# Mutating a nanobody against a pectinesterase inhibitor domain

The starting design is a 124-residue nanobody that rests its CDR2 and CDR3 loops against a largely helical target, a pectinesterase inhibitor domain-containing protein from Brassicales.

Target: MSSSITVSLIFFLLSLGSTSSLPSKRSGYVQNACSVTHYQNLCVQSLAPFSSVAKNSPSKWARAGVSVAISDNKDVLRSLLRMRRSAFGKRDRVALSDCRELLQDSLDNLHKSLAVLRTLRAGEFQEQMSDLATWLSTALTDKDTCLDGFEKTSAKSAMVRMIRRRVTTSMYMSSISLALLNKLAANGL

Starting nanobody: QVQLQESGGGLVQAGGSLRLSCAASGRTKSIKLMGWFRQAPGKEREFVATVDKYGGSAVYADFVKGRFTLSRDNAKNMVYLQMNSLKPEDTAVYYCGASSGFDFSRSAGYADYWGQGTQVTVSS

Computed backbone of the complex, before any changes:
């Protein structure tokens, strides 16, 4: 299996910044950024490596959130694509196929969002925030819809439990990204 | 169609506590977010707290952190706002709001549905 971008990024960033016992201004940055999210622990764990670059910048935190959400979405989609359909009951096979499509649509929306977050313009800011809110909300909804497709009685399947766990975490990353976007929108450029 | 009904408001001395409740009825399966806003006379409605249906933590406006606690009971379609250490500046009409979307904006414009409001008056 290829290593995930998320694993490589975390290792690289930790190598650059992890030598001091000084008061943790970097920890304060990510804690403050994540305070607007519903998933503060996940947010801090996932985004801590971006503290030295993002600091107090709402736009850089939104980019970081979407970047990590993209990396996670790719990993989840890769896992779904490797699963054998024969390991599932008939209804769950349909659910798996739907979920693959939904995770691809979610990824497409996250990619569009990152592209715009890298090219923010003061004259277009309101329209850009509206587009980003739509795309991040769609990415979140896609994952909610994926989860709804599986039978509740399938909770005994280890494969279904893994799908639910992985997609739920990915949904939380989309929620985190949307909250960071809303902070950016409220702050302005 | 969703209806929201607040209760639990009233008059309380500074330093006191109140617990607000909001019951949702109607097409409640579609509700993703529930929360509280408040409006003092002559001012715009302002965000107080919100929580999603997926088990996330509540998010609070800066002015209420540490004094208020929001909780949600999805089975009963209820949210509760426990307000402690109340100050006269907390005097306002408190509105329950709900949204079928995933808009996490703190502006008053994110809610699709509003309750009628419940008055909270904090005397000095």
């Amino acid at each position: 299996m290829s290593s995930s971008i998320t694993v490589s990024l975390i290792f690289f960033l930790l190598s650059l910044g992890s030598t001091s016992s000084l008061p943790s201004k970097r920890s304060g940055y990510v804690q403050n950024a994540c305070s607007v999210t519903h998933y503060q622990n996940l947010c801090v764990q996932s985004l801590a490596p971006f503290s030295s670059v993002a600091k107090n910048s709402p736009s850089k935190w939104a980019r970081a959130g979407v970047s990590v959400a993209i990396s996670d979405n790719k990993d989840v989609l890769r896992s779904l694509l490797r699963m054998r359909r024969s390991a599932f009951g008939k209804r769950d096979r349909v659910a798996l196929s739907d979920c693959r499509e939904l995770l691809q649509d979610s990824l497409d929306n996250l990619h569009k969002s990152l592209a715009v977050l890298r090219t923010l313009r003061a004259g277009e800011f309101q329209e850009q925030m509206s587009d980003l809110a739509t795309w991040l909300s769609t990415a979140l909804t896609d994952k909610d819809t994926c989860l709804d497709g599986f039978e509740k009685t399938s909770a005994k399947s280890a494969m279904v439990r893994m799908i639910r766990r992985r997609v739920t975490t990915s949904m939380y990353m989309s929620s985190i990204s949307l909250a960071l976007l809303n902070k950016l929108a409220a702050n302005g450029l | 169609q969703v209806q929201l009904q607040e209760s639990g408001g009233g008059l309380v001395q500074a330093g006191g506590s109140l617990r607000l409740s909001c019951a949702a009825s109607g097409r409640t399966k579609s509700i993703k977010l529930m929360g509280w806003f408040r409006q003092a006379p002559g001012k715009e409605r302002e965000f107080v707290a919100t929580v999603d249906k997926y088990g996330g933590s509540a998010v609070y406006a800066d002015f209420v952190k540490g004094r208020f606690t929001l909780s949600r009971d999805n089975a009963k379609n209820m949210v509760y706002l426990q307000m402690n250490s109340l100050k006269p500046e907390d005097t306002a009409v408190y509105y329950c709001g709900a949204s079928s979307g995933f808009d996490f904006s703190r502006s008053a414009g994110y809610a699709d549905y509003w309750g009628q409001g419940t008055q909270v008056t904090v005397s000095s």

Numbering is sequential along each chain, not by antibody convention. In CDR2, Asp52 and Ser57 hydrogen-bond to the target's loop residues Tyr39 and His38, respectively, while Tyr54 reaches its helical Asp144, Met171 and Tyr172. In CDR3, Phe102 lies against target Leu140 and Thr141.

All structures and binding effects here are computed, not measured, and may be mistaken. Every mutation is in the nanobody, and each mutant is built from, and compared with, the best design so far.

## 1. Asp52Ser/Ser57Ala/Phe102Trp

Problem: Asp52 hydrogen-bonds to target Tyr39, Ser57 bonds through backbone to target His38, and Phe102 covers target Leu140 and Thr141. What follows from shrinking the first two and enlarging the third?

Solution: Computed binding goes down sharply, and no reliable pose emerges. Serine may fall short of Tyr39, or tryptophan may crowd the helix. The starting design stays.

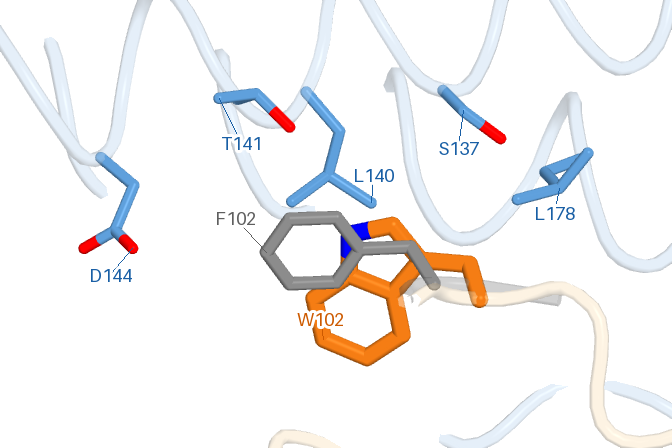
Phe102Trp on the earlier pose, with the old side chain gray, the new one orange, and target residues including Leu140 and Thr141 blue. Dashes in these pictures mark polar contacts in a single prediction; the description keeps to bonds found in a majority of the models.

## 2. Phe102Asp/Ser105Asn

Problem: Phe102 rests on target Leu140 and Thr141, and Ser105 grazes target Asn182. How do an acid and an amide fare in their places?

Solution: The pair is predicted to diminish binding greatly, leaving the pose uncertain. A charge beside leucine is a plausible culprit, since burying it means stripping away water.

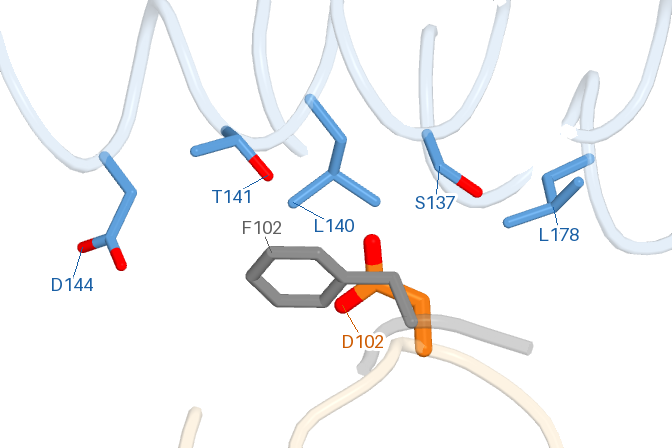
Phe102Asp on the earlier pose, near target Leu140, Thr141 and Leu178.

## 3. Tyr54Val/Ala58His/Phe104Lys

Problem: Tyr54 hydrogen-bonds to target Asp144 and lies against Met171. Ala58 and Phe104 only brush target His38 and Asn182, respectively. What does replacing all three do?

Solution: It brings a large predicted loss, with no dependable pose. Valine lacks tyrosine's reach and hydroxyl, though the other mutations may share the blame.

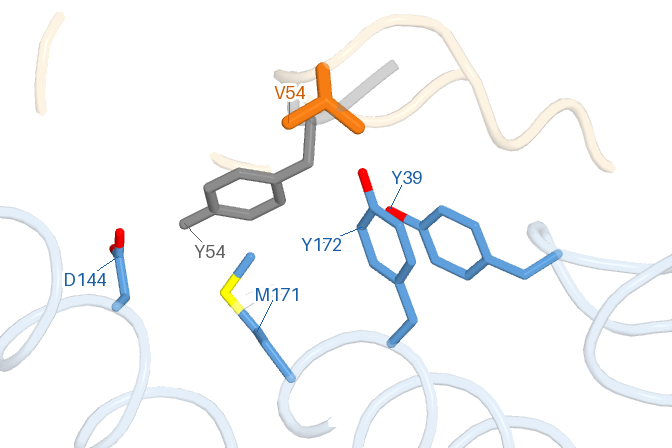
Tyr54Val on the earlier pose, near target Asp144, Met171 and Tyr172.

## 4. Lys32Arg/Val51Ala/Asp103Glu

Problem: Lys32 in CDR1, Val51 and Asp103 lightly touch target Asp144, His38 and Asn182, respectively. What comes of conservative swaps here?

Solution: They are expected to reduce affinity severely, and the model cannot place the nanobody with confidence. Such faint contacts do not explain the result.

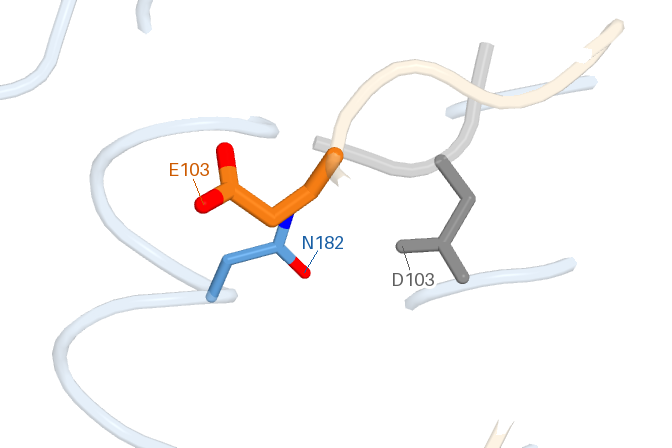
Asp103Glu beside target Asn182.

## 5. Tyr54Gly/Gly56Asn/Ser105Arg

Problem: Tyr54 spans target Asp144 and Met171, Gly56 skims target His38 and Tyr39, and Ser105 skims target Asn182. What if the first loses its side chain while the others grow?

Solution: This is predicted to be very damaging, and the pose is unresolved. Moving a glycine may reshape CDR2, besides removing the side chain that met Asp144.

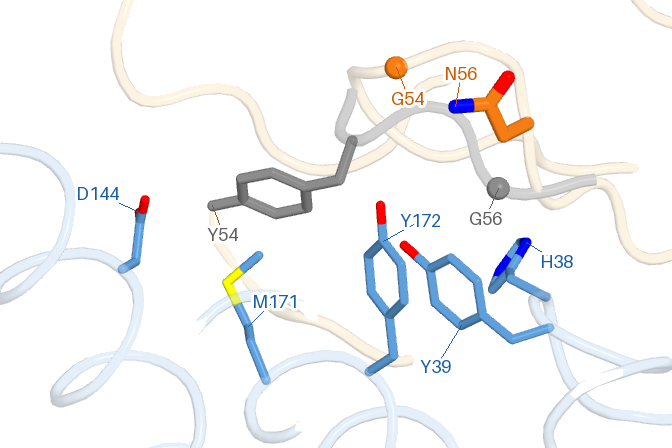
Tyr54Gly/Gly56Asn on the earlier pose, near target His38, Tyr39, Asp144 and Met171.

## 6. Phe102Asp/Phe104Thr

Problem: Phe102 sits on target Leu140 and Thr141, whereas Phe104 hardly reaches target Asn182. How does CDR3 do with small polar residues at both?

Solution: Computed binding falls steeply, without a trustworthy pose. Asp102 is shared with mutant 2, which casts suspicion on it without isolating it.

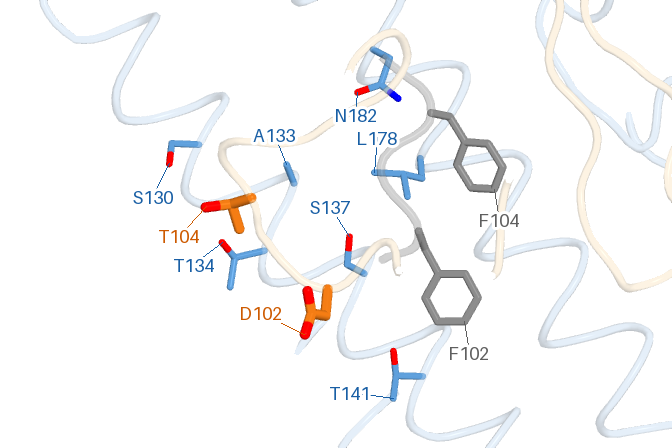
Phe102Asp/Phe104Thr on the earlier pose, near target Ser137, Thr141, Leu178 and Asn182.

## 7. Tyr54Pro/Ser105Thr

Problem: Tyr54 bonds to target Asp144 and, through backbone, to Tyr172, while Ser105 grazes target Asn182. What do proline and threonine bring?

Solution: The result is a heavy predicted loss and an uncertain placement. Proline cannot donate a hydrogen bond and restricts the backbone, and either could upset CDR2.

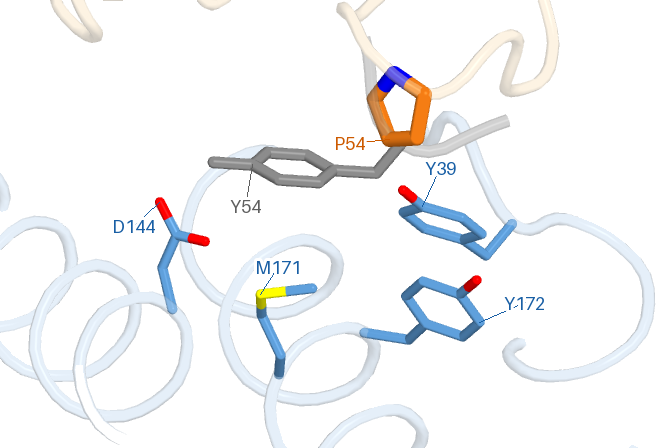
Tyr54Pro on the earlier pose, near target Asp144, Met171 and Tyr172.

## 8. Asp52Gln/Tyr54Val/Phe102Met

Problem: Asp52 bonds to target Tyr39, Tyr54 bonds to target Asp144, and Phe102 leans on target Leu140 and Thr141. What happens when all three change?

Solution: The mutant is predicted to diminish binding drastically, and no convincing pose appears. Methionine keeps position 102 nonpolar, but disturbing so much of the interface together probably costs too much.

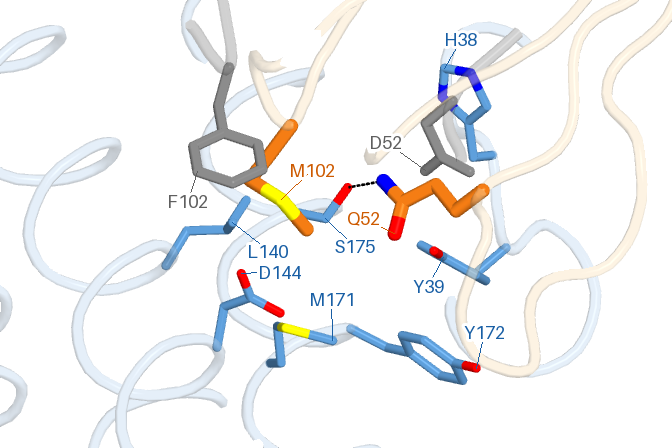
Asp52Gln/Phe102Met near target Tyr39, Leu140 and Tyr172.

## 9. Tyr54Lys/Ser57Ala

Problem: Tyr54 faces the target's acidic Asp144, and Ser57 makes backbone bonds with target His38. What is the effect of lysine and alanine?

Solution: Affinity is expected to drop a long way, and the pose is unreliable. Lysine could in principle pair with Asp144, but nearby opposite charge is apparently not enough in this mutant.

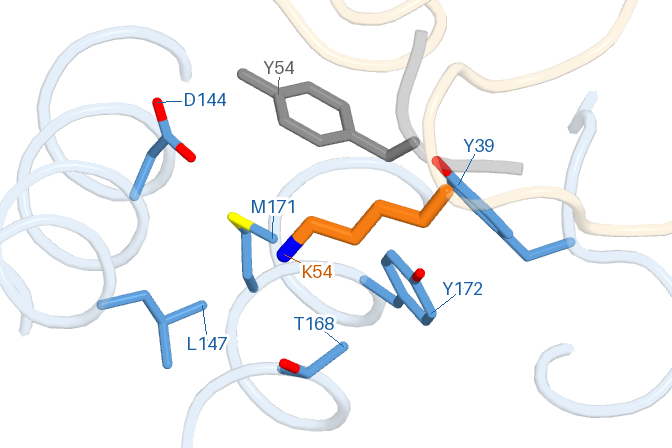
Tyr54Lys near target Asp144, Leu147 and Met171.

## 10. Tyr54Arg/Phe104Leu

Problem: Tyr54 contacts target Asp144 and Met171, and Phe104 just reaches target Asn182. How do arginine and leucine compare?

Solution: They are predicted to be highly damaging. With no secure pose to inspect, the cause could lie with either. The starting design remains the best design so far.

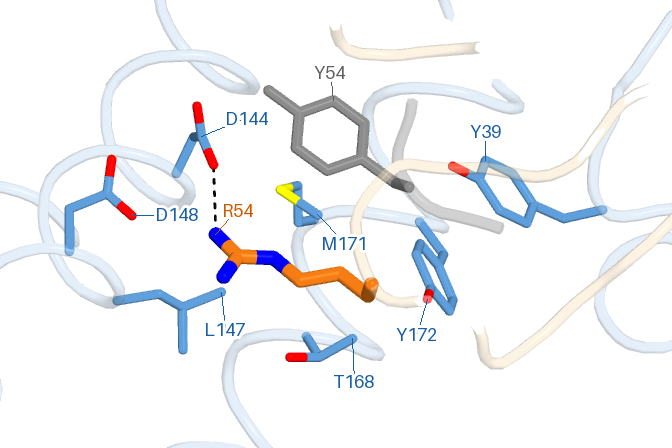
Tyr54Arg near target Asp144, Asp148 and Met171.

## 11. Lys32Phe/Leu33Phe/Tyr54Arg

Problem: In CDR1, Lys32 brushes target Asp144 and Leu33 brushes target His38. Tyr54 contacts target Asp144 and Met171. What do two phenylalanines and an arginine do?

Solution: They are predicted to boost binding, and all three are carried forward. The pose shifts, setting Phe32 against target Leu140 and Met171, and Phe33 against His38 and Tyr39. Arg54 forms salt bridges with target Asp144 and Asp148, bonds to the Asp144 backbone and lies along Leu147 and Met171, although the target's like-charged Arg164 is close. The nanobody's Lys53 now meets Asp144, while Ser57 loses its backbone-to-backbone bond with His38.

Arginine also appeared in mutant 10, so it may need the new rings to seat it, or Leu104 may have masked its value.

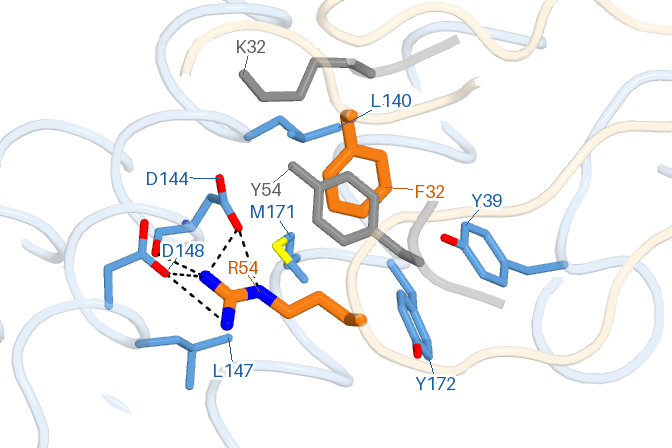
Lys32Phe/Tyr54Arg near target Leu140, Asp144, Asp148 and Met171.

## 12. Phe33Leu/Arg54Tyr

Problem: Phe33 lies against target His38 and Tyr39, and Arg54 pairs with target Asp144 and Asp148. What if both revert?

Solution: Computed binding goes down dramatically, and the pose becomes doubtful. Phe32 alone evidently cannot sustain the gain, which likely needs Phe33, Arg54 or both.

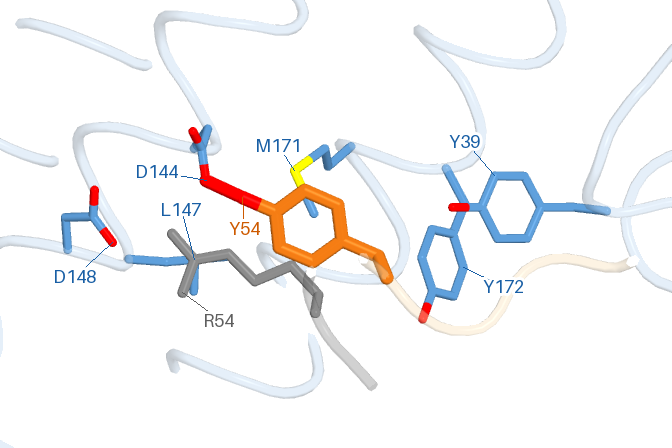
Arg54Tyr near target Asp144, Asp148 and Met171.

## 13. Phe32His/Phe33Asn/Gly56Leu

Problem: Phe32 covers target Leu140 and Met171, Phe33 covers target His38 and Tyr39, and Gly56 skims target Tyr172. How do a more polar CDR1 and a bulkier CDR2 fare?

Solution: A major predicted loss follows, with no credible pose. Polar side chains may cover these surfaces poorly, and leucine may not fit where glycine did. Mutant 11 stays.

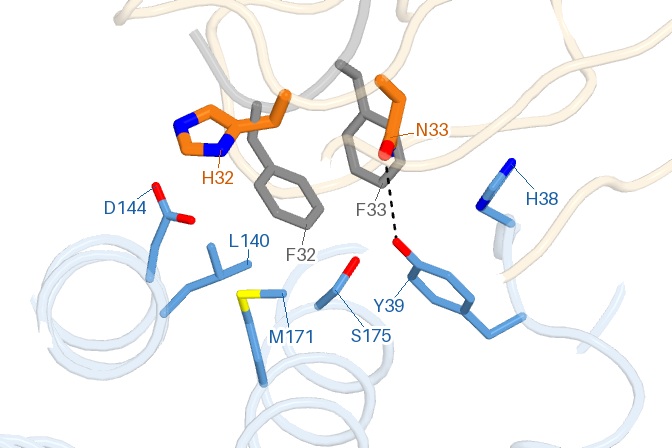
Phe32His/Phe33Asn near target His38, Tyr39, Leu140 and Met171.

## 14. Gly101Lys/Ser105Asn

Problem: Gly101 lightly touches target Leu140, Ser175 and Leu178, and Ser105 now grazes target Val36. What do larger polar residues do here?

Solution: They are expected to enhance affinity, and this becomes the best design so far. Lys101 makes no lasting contact, and Asn105 still only grazes Val36. Elsewhere, Asp52 settles against target Tyr172 and Asp103 against target Ala179, while Lys53 stops packing against Asp144. The benefit may be indirect, perhaps through the shape of CDR3.

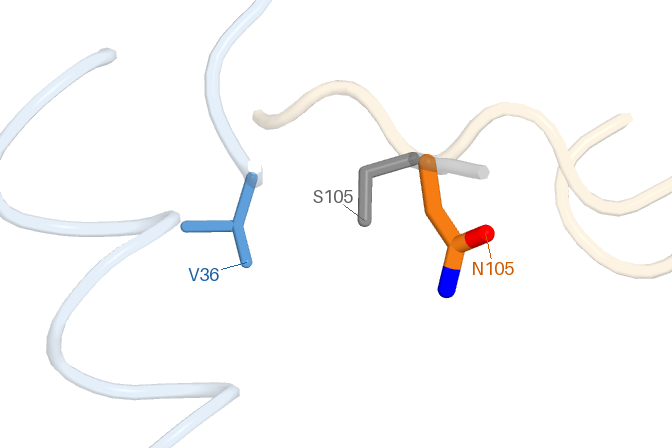
Ser105Asn beside target Val36.

## 15. Phe104Thr/Arg106Ile/Ala111Phe

Problem: Phe104 now rests on target Thr37 and His38, Arg106 brushes target Gln40, and Ala111 has no regular contact. What comes of changing all three?

Solution: The combination is predicted to diminish binding greatly and is set aside. Thr104 only skims target Val36, Thr37 and His38, and neither Ile106 nor Phe111 holds a contact. The interface thins, but that does not identify the responsible mutation.

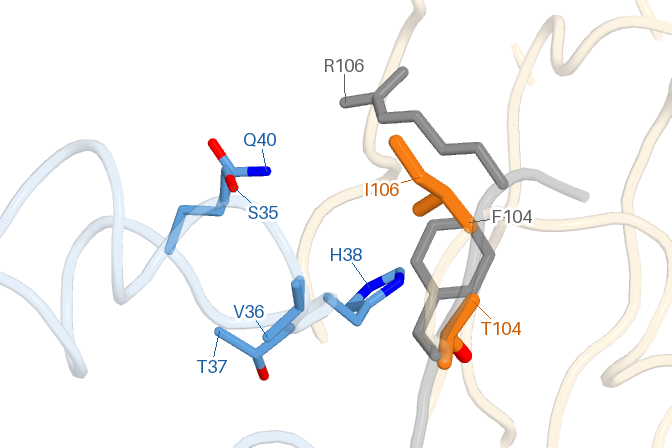
Phe104Thr/Arg106Ile near target Val36, Thr37, His38 and Gln40.

## 16. Phe104Thr/Ala111Phe

Problem: Phe104 lies on target Thr37 and His38, and Ala111 has no steady partner. What do these two mutations do with Arg106 left in place?

Solution: They are predicted to be advantageous, and both are kept. Thr104 merely brushes His38 and Phe111 makes no persistent contact, so the contacts leave the gain unexplained. Only position 106 differs from mutant 15, which pins that loss on Arg106Ile in this background. Arginine may support the loop or suit an exposed position better.

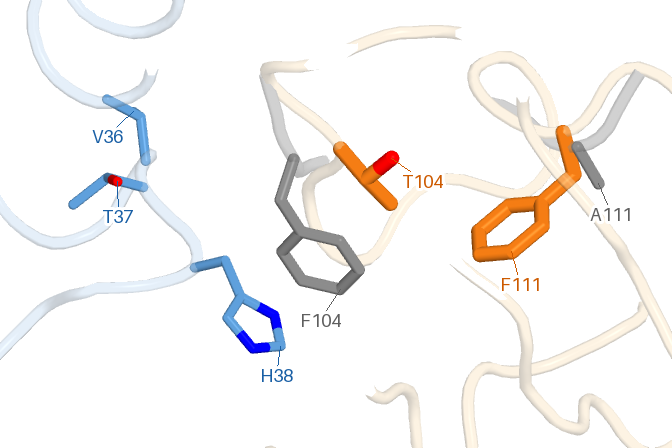
Phe104Thr/Ala111Phe with target Val36, Thr37 and His38.

## 17. Ser57Gly/Phe102Asp

Problem: Ser57 now just grazes target His38. Phe102 nestles among target Ser137, Leu140, Thr141 and Leu178, with a backbone bond to Ser175. How do glycine and aspartate do?

Solution: Computed binding plunges, and no firm pose is found. Aspartate probably cannot replace a ring between two leucines, and glycine may loosen CDR2.

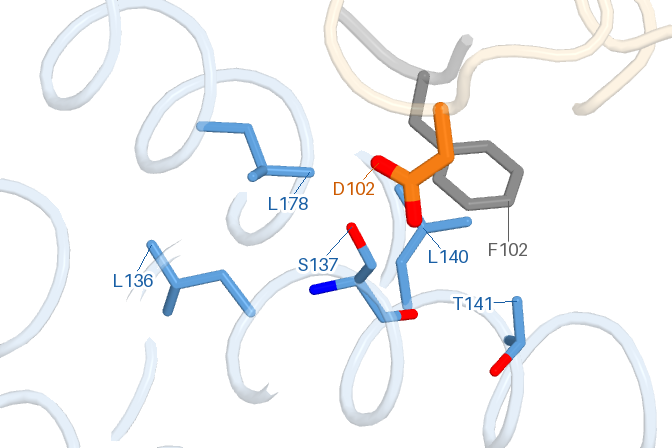
Phe102Asp on the earlier pose, near target Ser137, Leu140, Thr141 and Leu178.

## 18. Ala58Thr/Phe102Asp/Arg106Ile

Problem: Ala58 has no steady contact, Phe102 sits between target Leu140 and Leu178, and Arg106 brushes target Gln40. What follows from replacing them together?

Solution: Affinity is expected to fall sharply, with the pose undetermined. Ile106 already carried a predicted cost, and Asp102 again puts charge in a largely nonpolar site, so both may contribute.

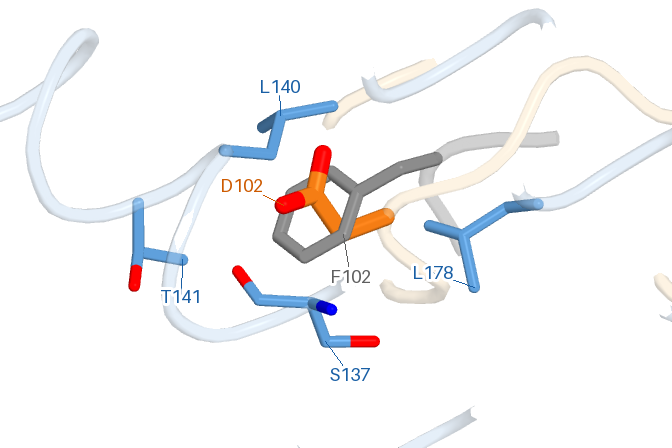
Phe102Asp on the earlier pose, facing target Ser137, Leu140, Thr141 and Leu178.

## What this target wants from a binder

The best design overall is mutant 16, which carries Lys32Phe/Leu33Phe/Tyr54Arg/Gly101Lys/Phe104Thr/Ser105Asn/Ala111Phe. It shows a large predicted gain over the start and a confidently modelled interface.

Final nanobody: QVQLQESGGGLVQAGGSLRLSCAASGRTKSIFFMGWFRQAPGKEREFVATVDKRGGSAVYADFVKGRFTLSRDNAKNMVYLQMNSLKPEDTAVYYCGASSKFDTNRSAGYFDYWGQGTQVTVSS

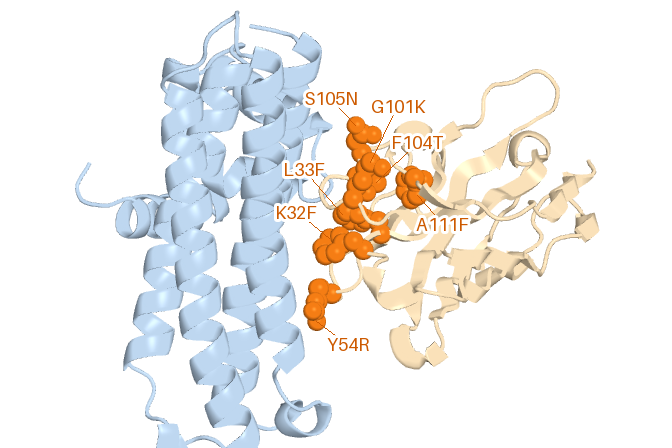
The whole final complex, with the target pale blue, the nanobody pale orange and side chains that differ from the start as orange spheres.

The predictions favor aromatic rings at three nanobody positions: Phe32 on target Met171, Phe33 on target His38 and Tyr39, and Phe102 among target Ser137, Leu140, Thr141 and Leu178. Alongside those rings, they favor positive charge facing the acidic patch, with Arg54 bridging target Asp144 and Asp148, and Lys53 pairing with Asp144 in the final model.

Hydrogen-bonding side chains complete the modelled interface. Thr50 bonds to target His38, Asp52 to target Tyr39 and Tyr172, and Asp103 and Tyr110 to target Asn182. Gly56 adds a backbone bond to Tyr172.

The predictions disfavor isoleucine in place of Arg106, the one isolated effect. Less directly, because these mutations always came with others, they argue against aspartate at 102, small residues or proline at 54, polar replacements for the CDR1 rings, and changing Asp52 or Gly56.